# A Minibinder Against a Microbacteriaceae HEAT Repeat Protein

Target, a HEAT repeat domain-containing protein: MSCIRFNTKAQRDAMREDAAVLAAGDQAVLHLSPPVTESKITRLRLLAAHERASIRQTVASNLHAPHDLLESLAADPDAGVRGEVAKNPTSEPSLVERLSRDRDARVRCWAVLNPVLSPERVRELEGDRDAQVRRLAGWRIGAEQPA

Starting binder, 94 residues: SLKEKIKKKIEKVKKQAQSKKLFKIFKKLASFVIKKFEKGELDLEEVKKETKKLVKEYYPEASSFGKGLLAEIIMIFLRALIKLLEKYEKEKKQ

Modelled complex:
Amino acid sequence: MSCIRFNTKAQRDAMREDAAVLAAGDQAVLHLSPPVTESKITRLRLLAAHERASIRQTVASNLHAPHDLLESLAADPDAGVRGEVAKNPTSEPSLVERLSRDRDARVRCWAVLNPVLSPERVRELEGDRDAQVRRLAGWRIGAEQPA
Amino acid sequence: SLKEKIKKKIEKVKKQAQSKKLFKIFKKLASFVIKKFEKGELDLEEVKKETKKLVKEYYPEASSFGKGLLAEIIMIFLRALIKLLEKYEKEKKQ
Repeated sequence: MSCIRFNTKAQRDAMREDAAVLAAGDQAVLHLSPPVTESKITRLRLLAAHERASIRQTVASNLHAPHDLLESLAADPDAGVRGEVAKNPTSEPSLVERLSRDRDARVRCWAVLNPVLSPERVRELEGDRDAQVRRLAGWRIGAEQPA
Repeated sequence: SLKEKIKKKIEKVKKQAQSKKLFKIFKKLASFVIKKFEKGELDLEEVKKETKKLVKEYYPEASSFGKGLLAEIIMIFLRALIKLLEKYEKEKKQ
């Protein structure tokens, strides 16, 4: 009937530990060895290929993620990862515009709220097939335009 | 006047929100922003942090995705308010 997998304590601890290592690594690496910046970027690139989407999402949300990494994560099979790229304020405008056409409405929701998305594209999203995307586009237009 | 322009913006948000909760959060944050702005202490990161805090408080049952969207929607309205305040301050210095 259904295949329900229960996360073990070890699996949950590993997920939390992976996220904590990413955050703590920035702090610890700065004080432990040179070249600190290269180690941080190398670690981000390794984690971007991680099997767990939650880890790749953390990379996609990182404000220091290299732009080529964000480009590859924008094509990620997981909509959550693509959504984090669409949300990331450092993503290039062309990348956010592509994600505003994403098949998953959640990704388009983040794209329409990203300030780098052009006003012209936002107005087009008022005709989006998803009601939430249309609503967000209308709210953004109303907030950014005077009466 | 600035007071009339702020009132007009708040009424626009009230109509757009179509939600008592969302509007309540916006009102609290608008007051917070105006107070900080008048003291010369406005910090956008602090405003973002307070926005997320209030969204968690008023929408405890919402998903992480939903809370994130609500916070960003509110920030769009607050950034528009901040622009209005900055424009008024610039004109007042003339």

The site is a mostly helical surface where the target's Cys109, Trp110, Leu113, Leu136 and Trp139 offer nonpolar side chains, bordered by Arg106 and Arg140. The binder's fourth helix lies across it, presenting Phe65, Leu69, Glu72, Ile73, Ile76 and Phe77. From the binder's first helix, Lys12 and Gln16 form hydrogen bonds with target Gly142 and Trp139, respectively.

However plausible, the structures and binding effects described here are computed, not measured. Each step makes one edit to the incumbent, the best design so far.

## Around target Trp139

The first step, I73M, replaces a binder isoleucine that rests against target Leu113, Leu136 and Trp139. Modelled in complex with the target, the variant appears to be a much stronger binder. Met73 keeps the same partners, while binder Gln16 trades its hydrogen bond to target Trp139 for packing and binder Phe26 joins it there. Binder Lys12 gains a hydrogen bond to target Gln145. The flexible, unbranched methionine probably fits this surface better, and I73M is carried forward.

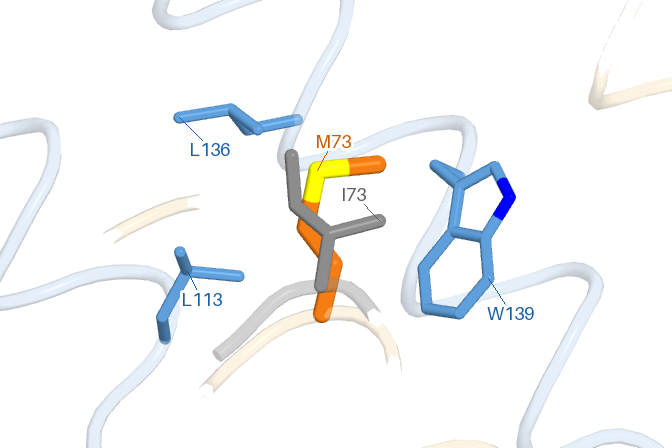
I73M, with the old side chain in gray, the new one in orange, and target Leu113, Leu136 and Trp139 in blue. In every panel, a dashed line is a polar contact in that particular model; the text counts only contacts that most of the models share.

A17L enlarges an alanine in the binder's first helix that has no steady target contact. Swap it in and predicted binding ends up far weaker. Leu17 only grazes target Trp139, the pose shifts, and hydrogen bonds to target Ala143 and Gln145 disappear. The added bulk seems to displace the helix.

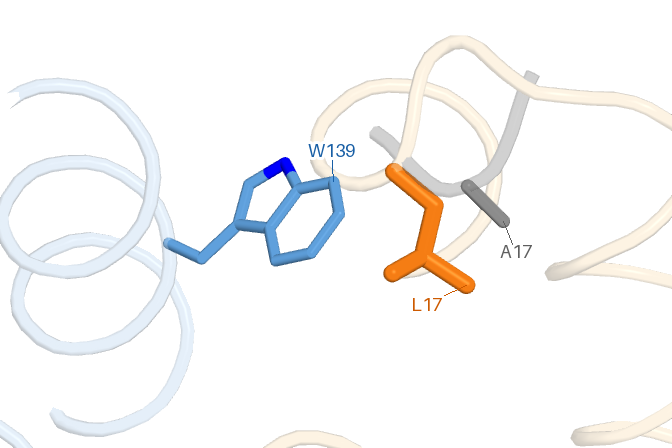
A17L beside target Trp139.

## The patch at target Trp110

L69Y alters a binder leucine lying on target Cys109, Trp110 and Leu113. Judged against the incumbent, it confers diminished predicted binding. Tyr69 retains those neighbors and adds target Leu136, so wider contact is no guarantee of improvement. A rigid ring with a polar hydroxyl may suit this patch less well than leucine.

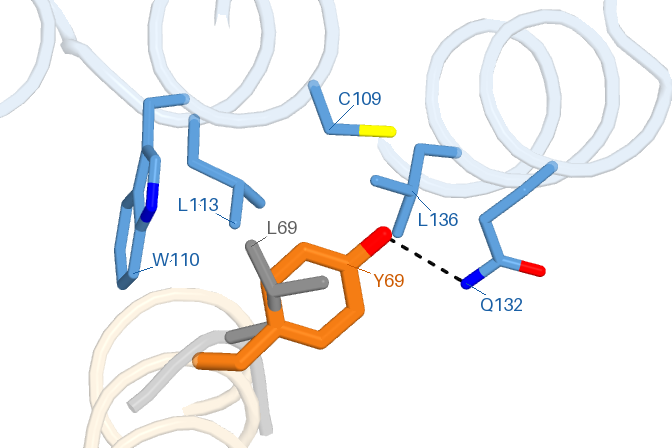
L69Y among target Cys109, Trp110, Leu113, Gln132 and Leu136.

F65Q removes a binder ring that lies against target Arg106 and Trp110. In the modelled complex, this variant looks a much weaker binder. Gln65 reaches only Trp110, and binder Phe77 loses contact with target Trp139. A small amide probably cannot replace the broad aromatic face that phenylalanine offers to arginine and tryptophan.

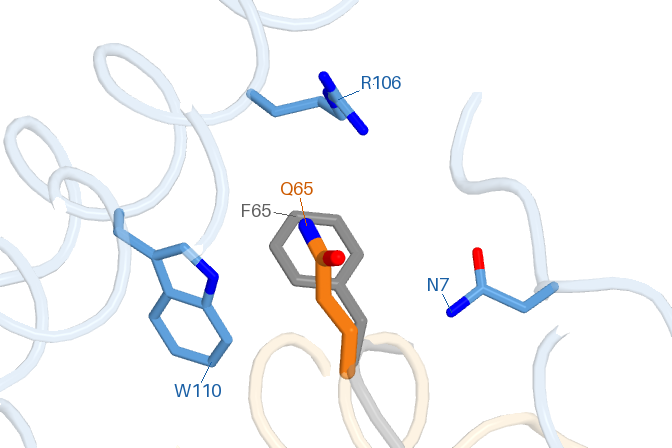
F65Q with target Asn7, Arg106 and Trp110, the old binder superimposed on the new pose.

## Beside target Arg140 and Glu144

I76Q puts a polar side chain where the incumbent's isoleucine meets target Leu113, Trp139, Arg140 and Glu144. With this swap, the binder is predicted to end up far weaker. Gln76 forms a hydrogen bond to the Leu113 backbone but gives up the packing, and the binder's first helix loses bonds to target Ala143 and Gln145. The new bond apparently fails to repay the lost nonpolar contact.

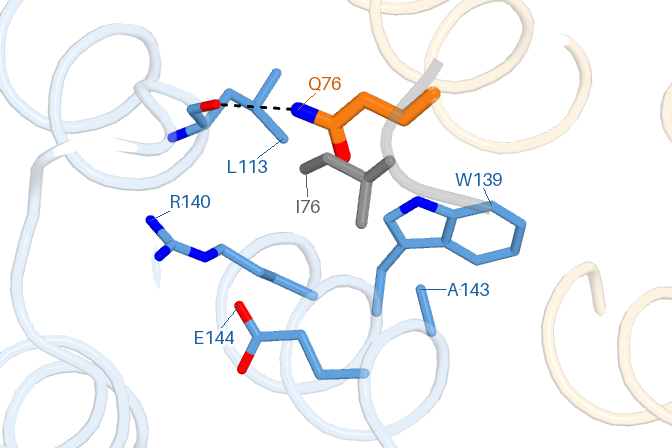
I76Q with target Leu113, Trp139, Arg140, Ala143 and Glu144.

A80F enlarges a binder alanine that lightly brushes target Ala143 and Glu144. Relative to the incumbent, it sharply reduces computed binding. Phe80 settles against Glu144, but binder Lys12 loses its bond to target Gln145, and binder Phe26 leaves target Trp139. The ring may act as a wedge where space is limited.

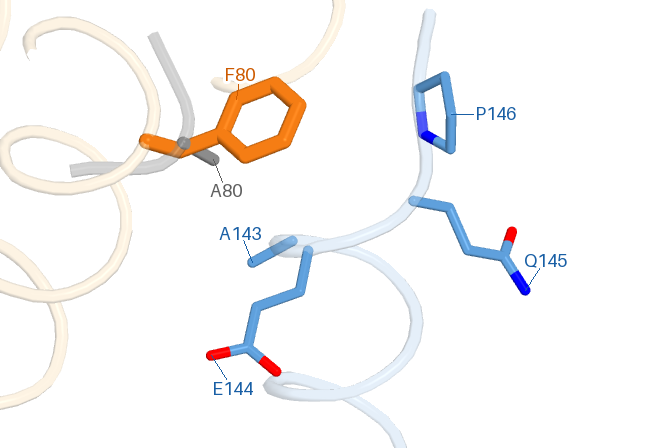
A80F beside target Ala143, Glu144, Gln145 and Pro146.

I76V trims a carbon from the binder isoleucine that contacts target Leu113, Trp139, Arg140 and Glu144. Modelled with the target, the variant seems a stronger binder. Val76 keeps only Arg140, yet binder Leu69, Glu72 and Arg79 gain contacts with target Leu136, Lys87 and Pro115, respectively. A smaller side chain that stays nonpolar may let the whole helix seat better. I76V joins I73M in the incumbent.

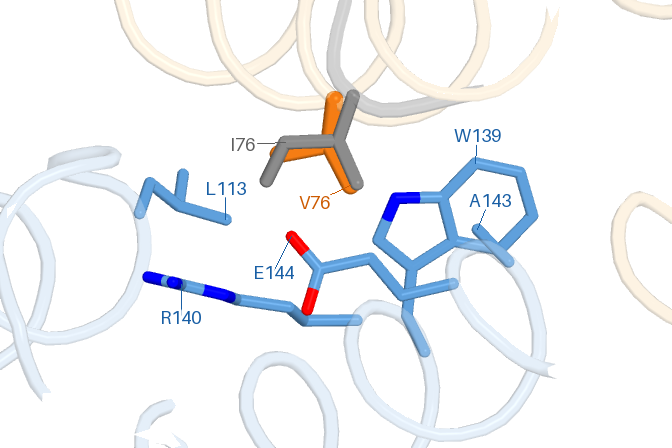
I76V with target Leu113, Trp139, Arg140, Ala143 and Glu144.

A80Q revisits binder Ala80, still just touching target Ala143 and Glu144. Put glutamine there and the binder comes out weaker in the prediction. Gln80 leans on Glu144, while the first helix rearranges: binder Lys5 leaves target Ala147, and binder Lys9 loses its bond to target Gln145. As with phenylalanine, a larger side chain seems to disturb the hold on this end of the target.

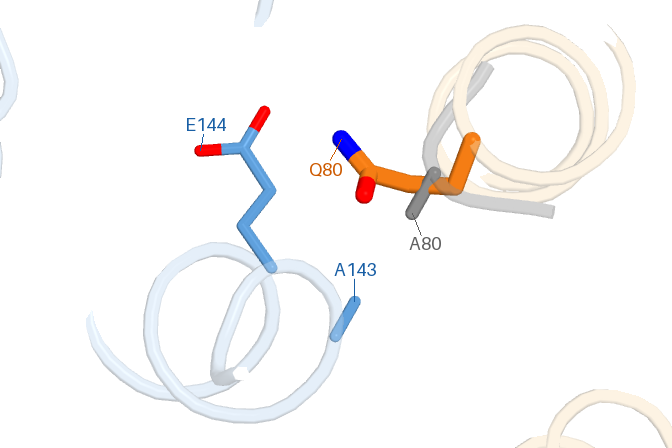
A80Q beside target Ala143 and Glu144.

## The binder's second and third helices

K48I replaces a lysine in the binder's third helix that makes no lasting target contact. Set against the incumbent, it lowers predicted binding. Ile48 makes no steady contact either, although binder Glu72 parts from target Lys87. The contacts offer no clear explanation.

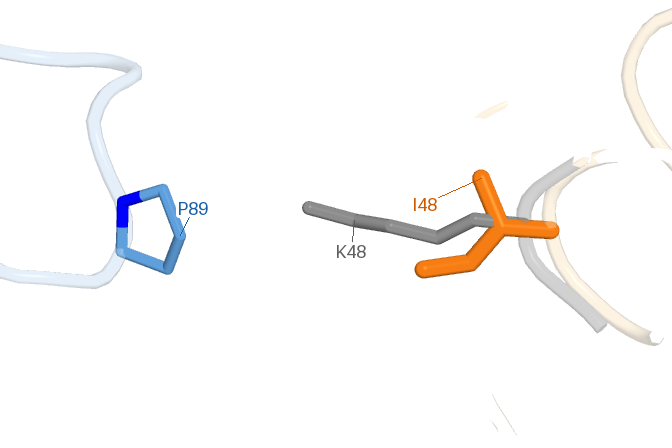
K48I with target Pro89.

F32L changes a phenylalanine in the binder's second helix, also without a steady partner on the target. The modelled variant seems no different as a binder. Leu32 likewise stays out of the interface, which probably explains the tolerance. The incumbent keeps Phe32.

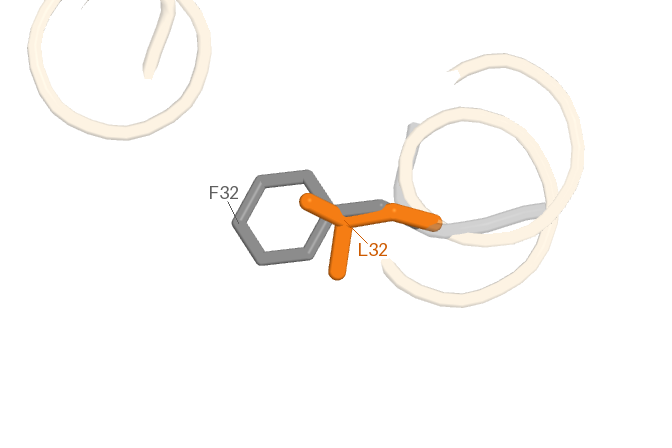
F32L, with no target residue near enough to show.

K49F exchanges another uninvolved lysine of the binder's third helix for an aromatic residue. Make this swap and the design is expected to bind much like the incumbent, which stays. Phe49 finds no partner. The contact between binder Glu72 and target Lys87 lapses here too, so its loss alone is unlikely to explain the K48I result.

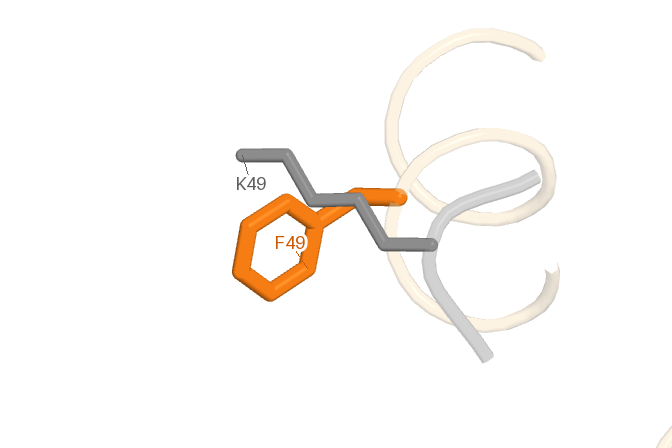
K49F, with no target residue within drawing range.

E46D shortens a binder glutamate that has no stable contact with the target. Compared with the incumbent, it brings essentially no change in predicted binding and is not retained. Asp46 preserves the charge and remains unengaged, so the target presumably meets the same surface.

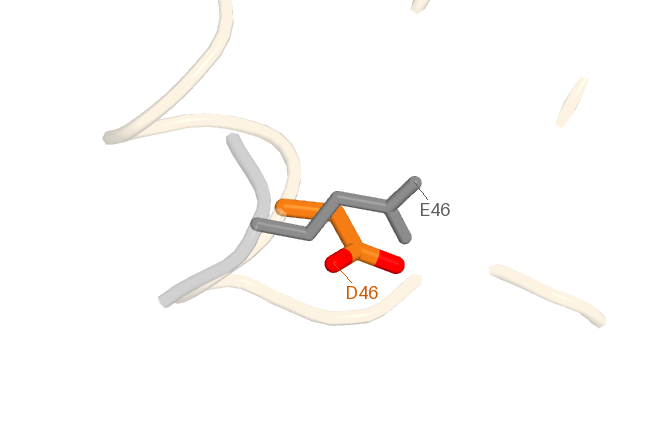
E46D, with no target residue close by.

## The target's loops

K9D reverses the charge of a binder lysine that, in the incumbent, forms hydrogen bonds to the backbone of target Ala143 and Gln145. In the computed complex, the variant appears to bind more weakly. Asp9 merely skims target Ala147, and although binder Lys12 takes over those backbone partners, it surrenders its packing against target Gly142. The likely cause is that aspartate's side chain cannot donate hydrogen bonds to backbone carbonyls as lysine's can.

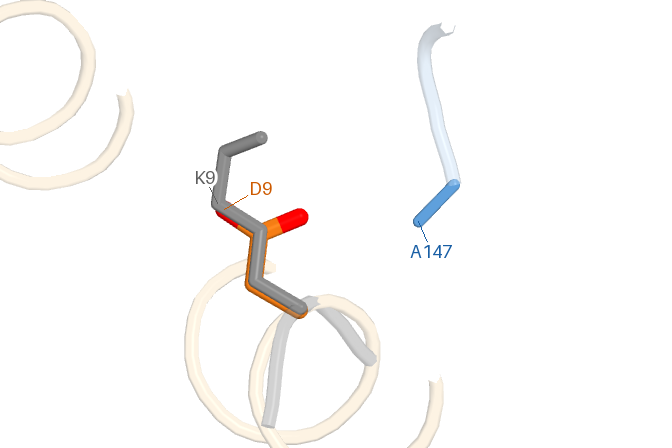
K9D near target Ala147, the old binder superimposed on the new pose.

E45Y replaces a binder glutamate in glancing contact with target Leu63. Swap in tyrosine and modelled binding ends up about level with the incumbent's, so Glu45 stays. Tyr45 has no steady partner, and binder Lys12 loses its hydrogen bond to target Gly142. Neither lost contact seems decisive.

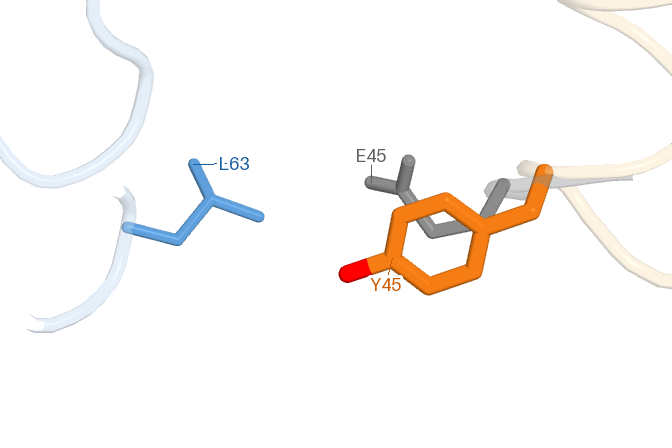
E45Y near target Leu63.

## Along the binder's fourth helix

E72W places a large ring where the binder's glutamate meets target Lys87, Trp110 and Leu113. Judged against the incumbent, it weakens predicted binding. Trp72 keeps the same neighbors, but binder Leu69 loses touch with target Leu113. The indole may crowd that leucine, and it removes a negative charge that plausibly complements target Lys87.

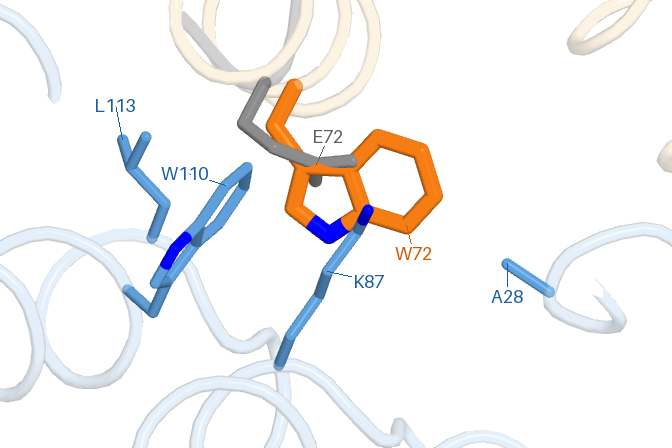
E72W with target Ala28, Lys87, Trp110 and Leu113.

M73I restores the starting residue, now alongside binder Val76. The outgoing methionine contacts target Leu113, Leu136 and Trp139 and makes a backbone hydrogen bond to Trp139. Modelled in the complex, the variant looks a far weaker binder. Ile73 touches the same residues without that bond, and binder Lys12 loses its bond to target Gln145. Side-chain shape thus seems to matter here with either isoleucine or valine at binder position 76.

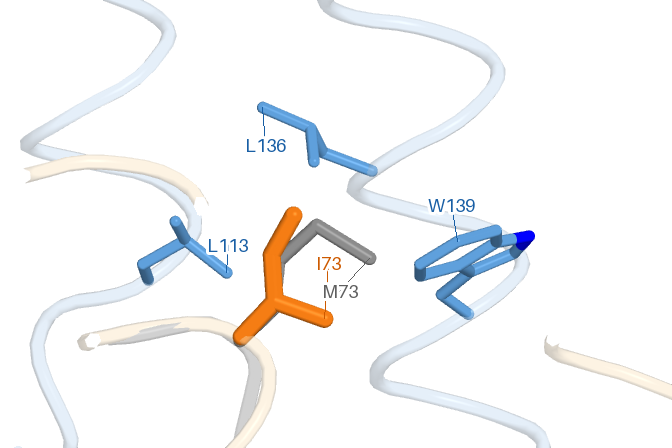
M73I among target Leu113, Leu136 and Trp139.

R79E reverses the charge of a binder arginine resting on target Pro115. With glutamate swapped in, the binder ends up much weaker by prediction. Glu79 holds no steady contact, and binder Glu72 separates from target Lys87. The shorter side chain probably cannot reach the proline, and the altered charge may add to the cost.

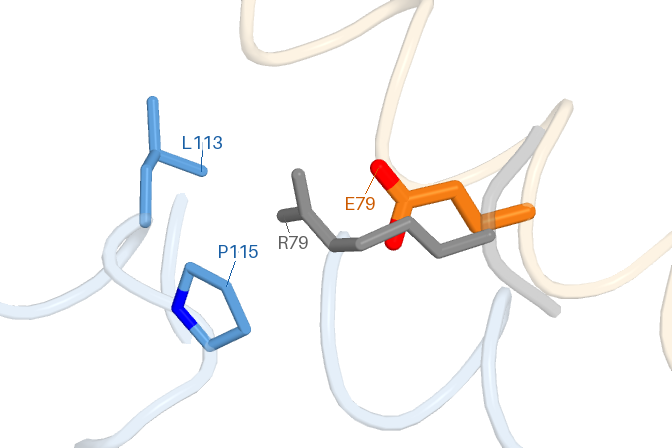
R79E with target Leu113 and Pro115.

## The interface as a whole

The best design carries I73M/I76V. It is predicted to bind far better than the starting binder, and its interface is modelled with confidence.

Final sequence: SLKEKIKKKIEKVKKQAQSKKLFKIFKKLASFVIKKFEKGELDLEEVKKETKKLVKEYYPEASSFGKGLLAEMIMVFLRALIKLLEKYEKEKKQ

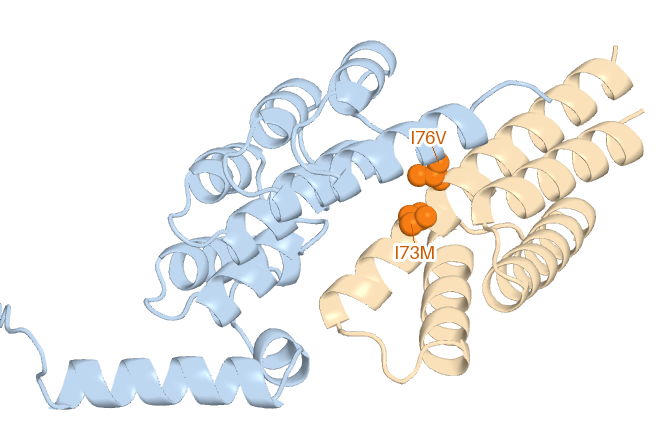
The whole I73M/I76V complex, with the target pale blue, the binder pale orange and the altered side chains as orange spheres.

The predictions favor a binder whose fourth helix fits closely along the target's nonpolar surface from Trp110 to Trp139. Among the residues tried, that means an aromatic ring at binder position 65, leucine at 69, flexible methionine at 73, a compact nonpolar residue at 76 and a very small one at 80. Binder Glu72 and Arg79 are preferred at the margins, beside target Lys87 and Pro115.

In the final model, binder Val13, Gln16, Phe26 and Phe77 help enclose target Trp139, while binder Lys9 and Lys12 supply hydrogen bond donors to the target backbone between Gly142 and Gln145.

The predictions disfavor added bulk at binder positions 17, 69, 72 and 80, glutamine at 65 or 76, isoleucine at 73, and acidic residues at 9 or 79. Edits outside the main interface bring no predicted gain and, as K48I shows, can still carry a cost.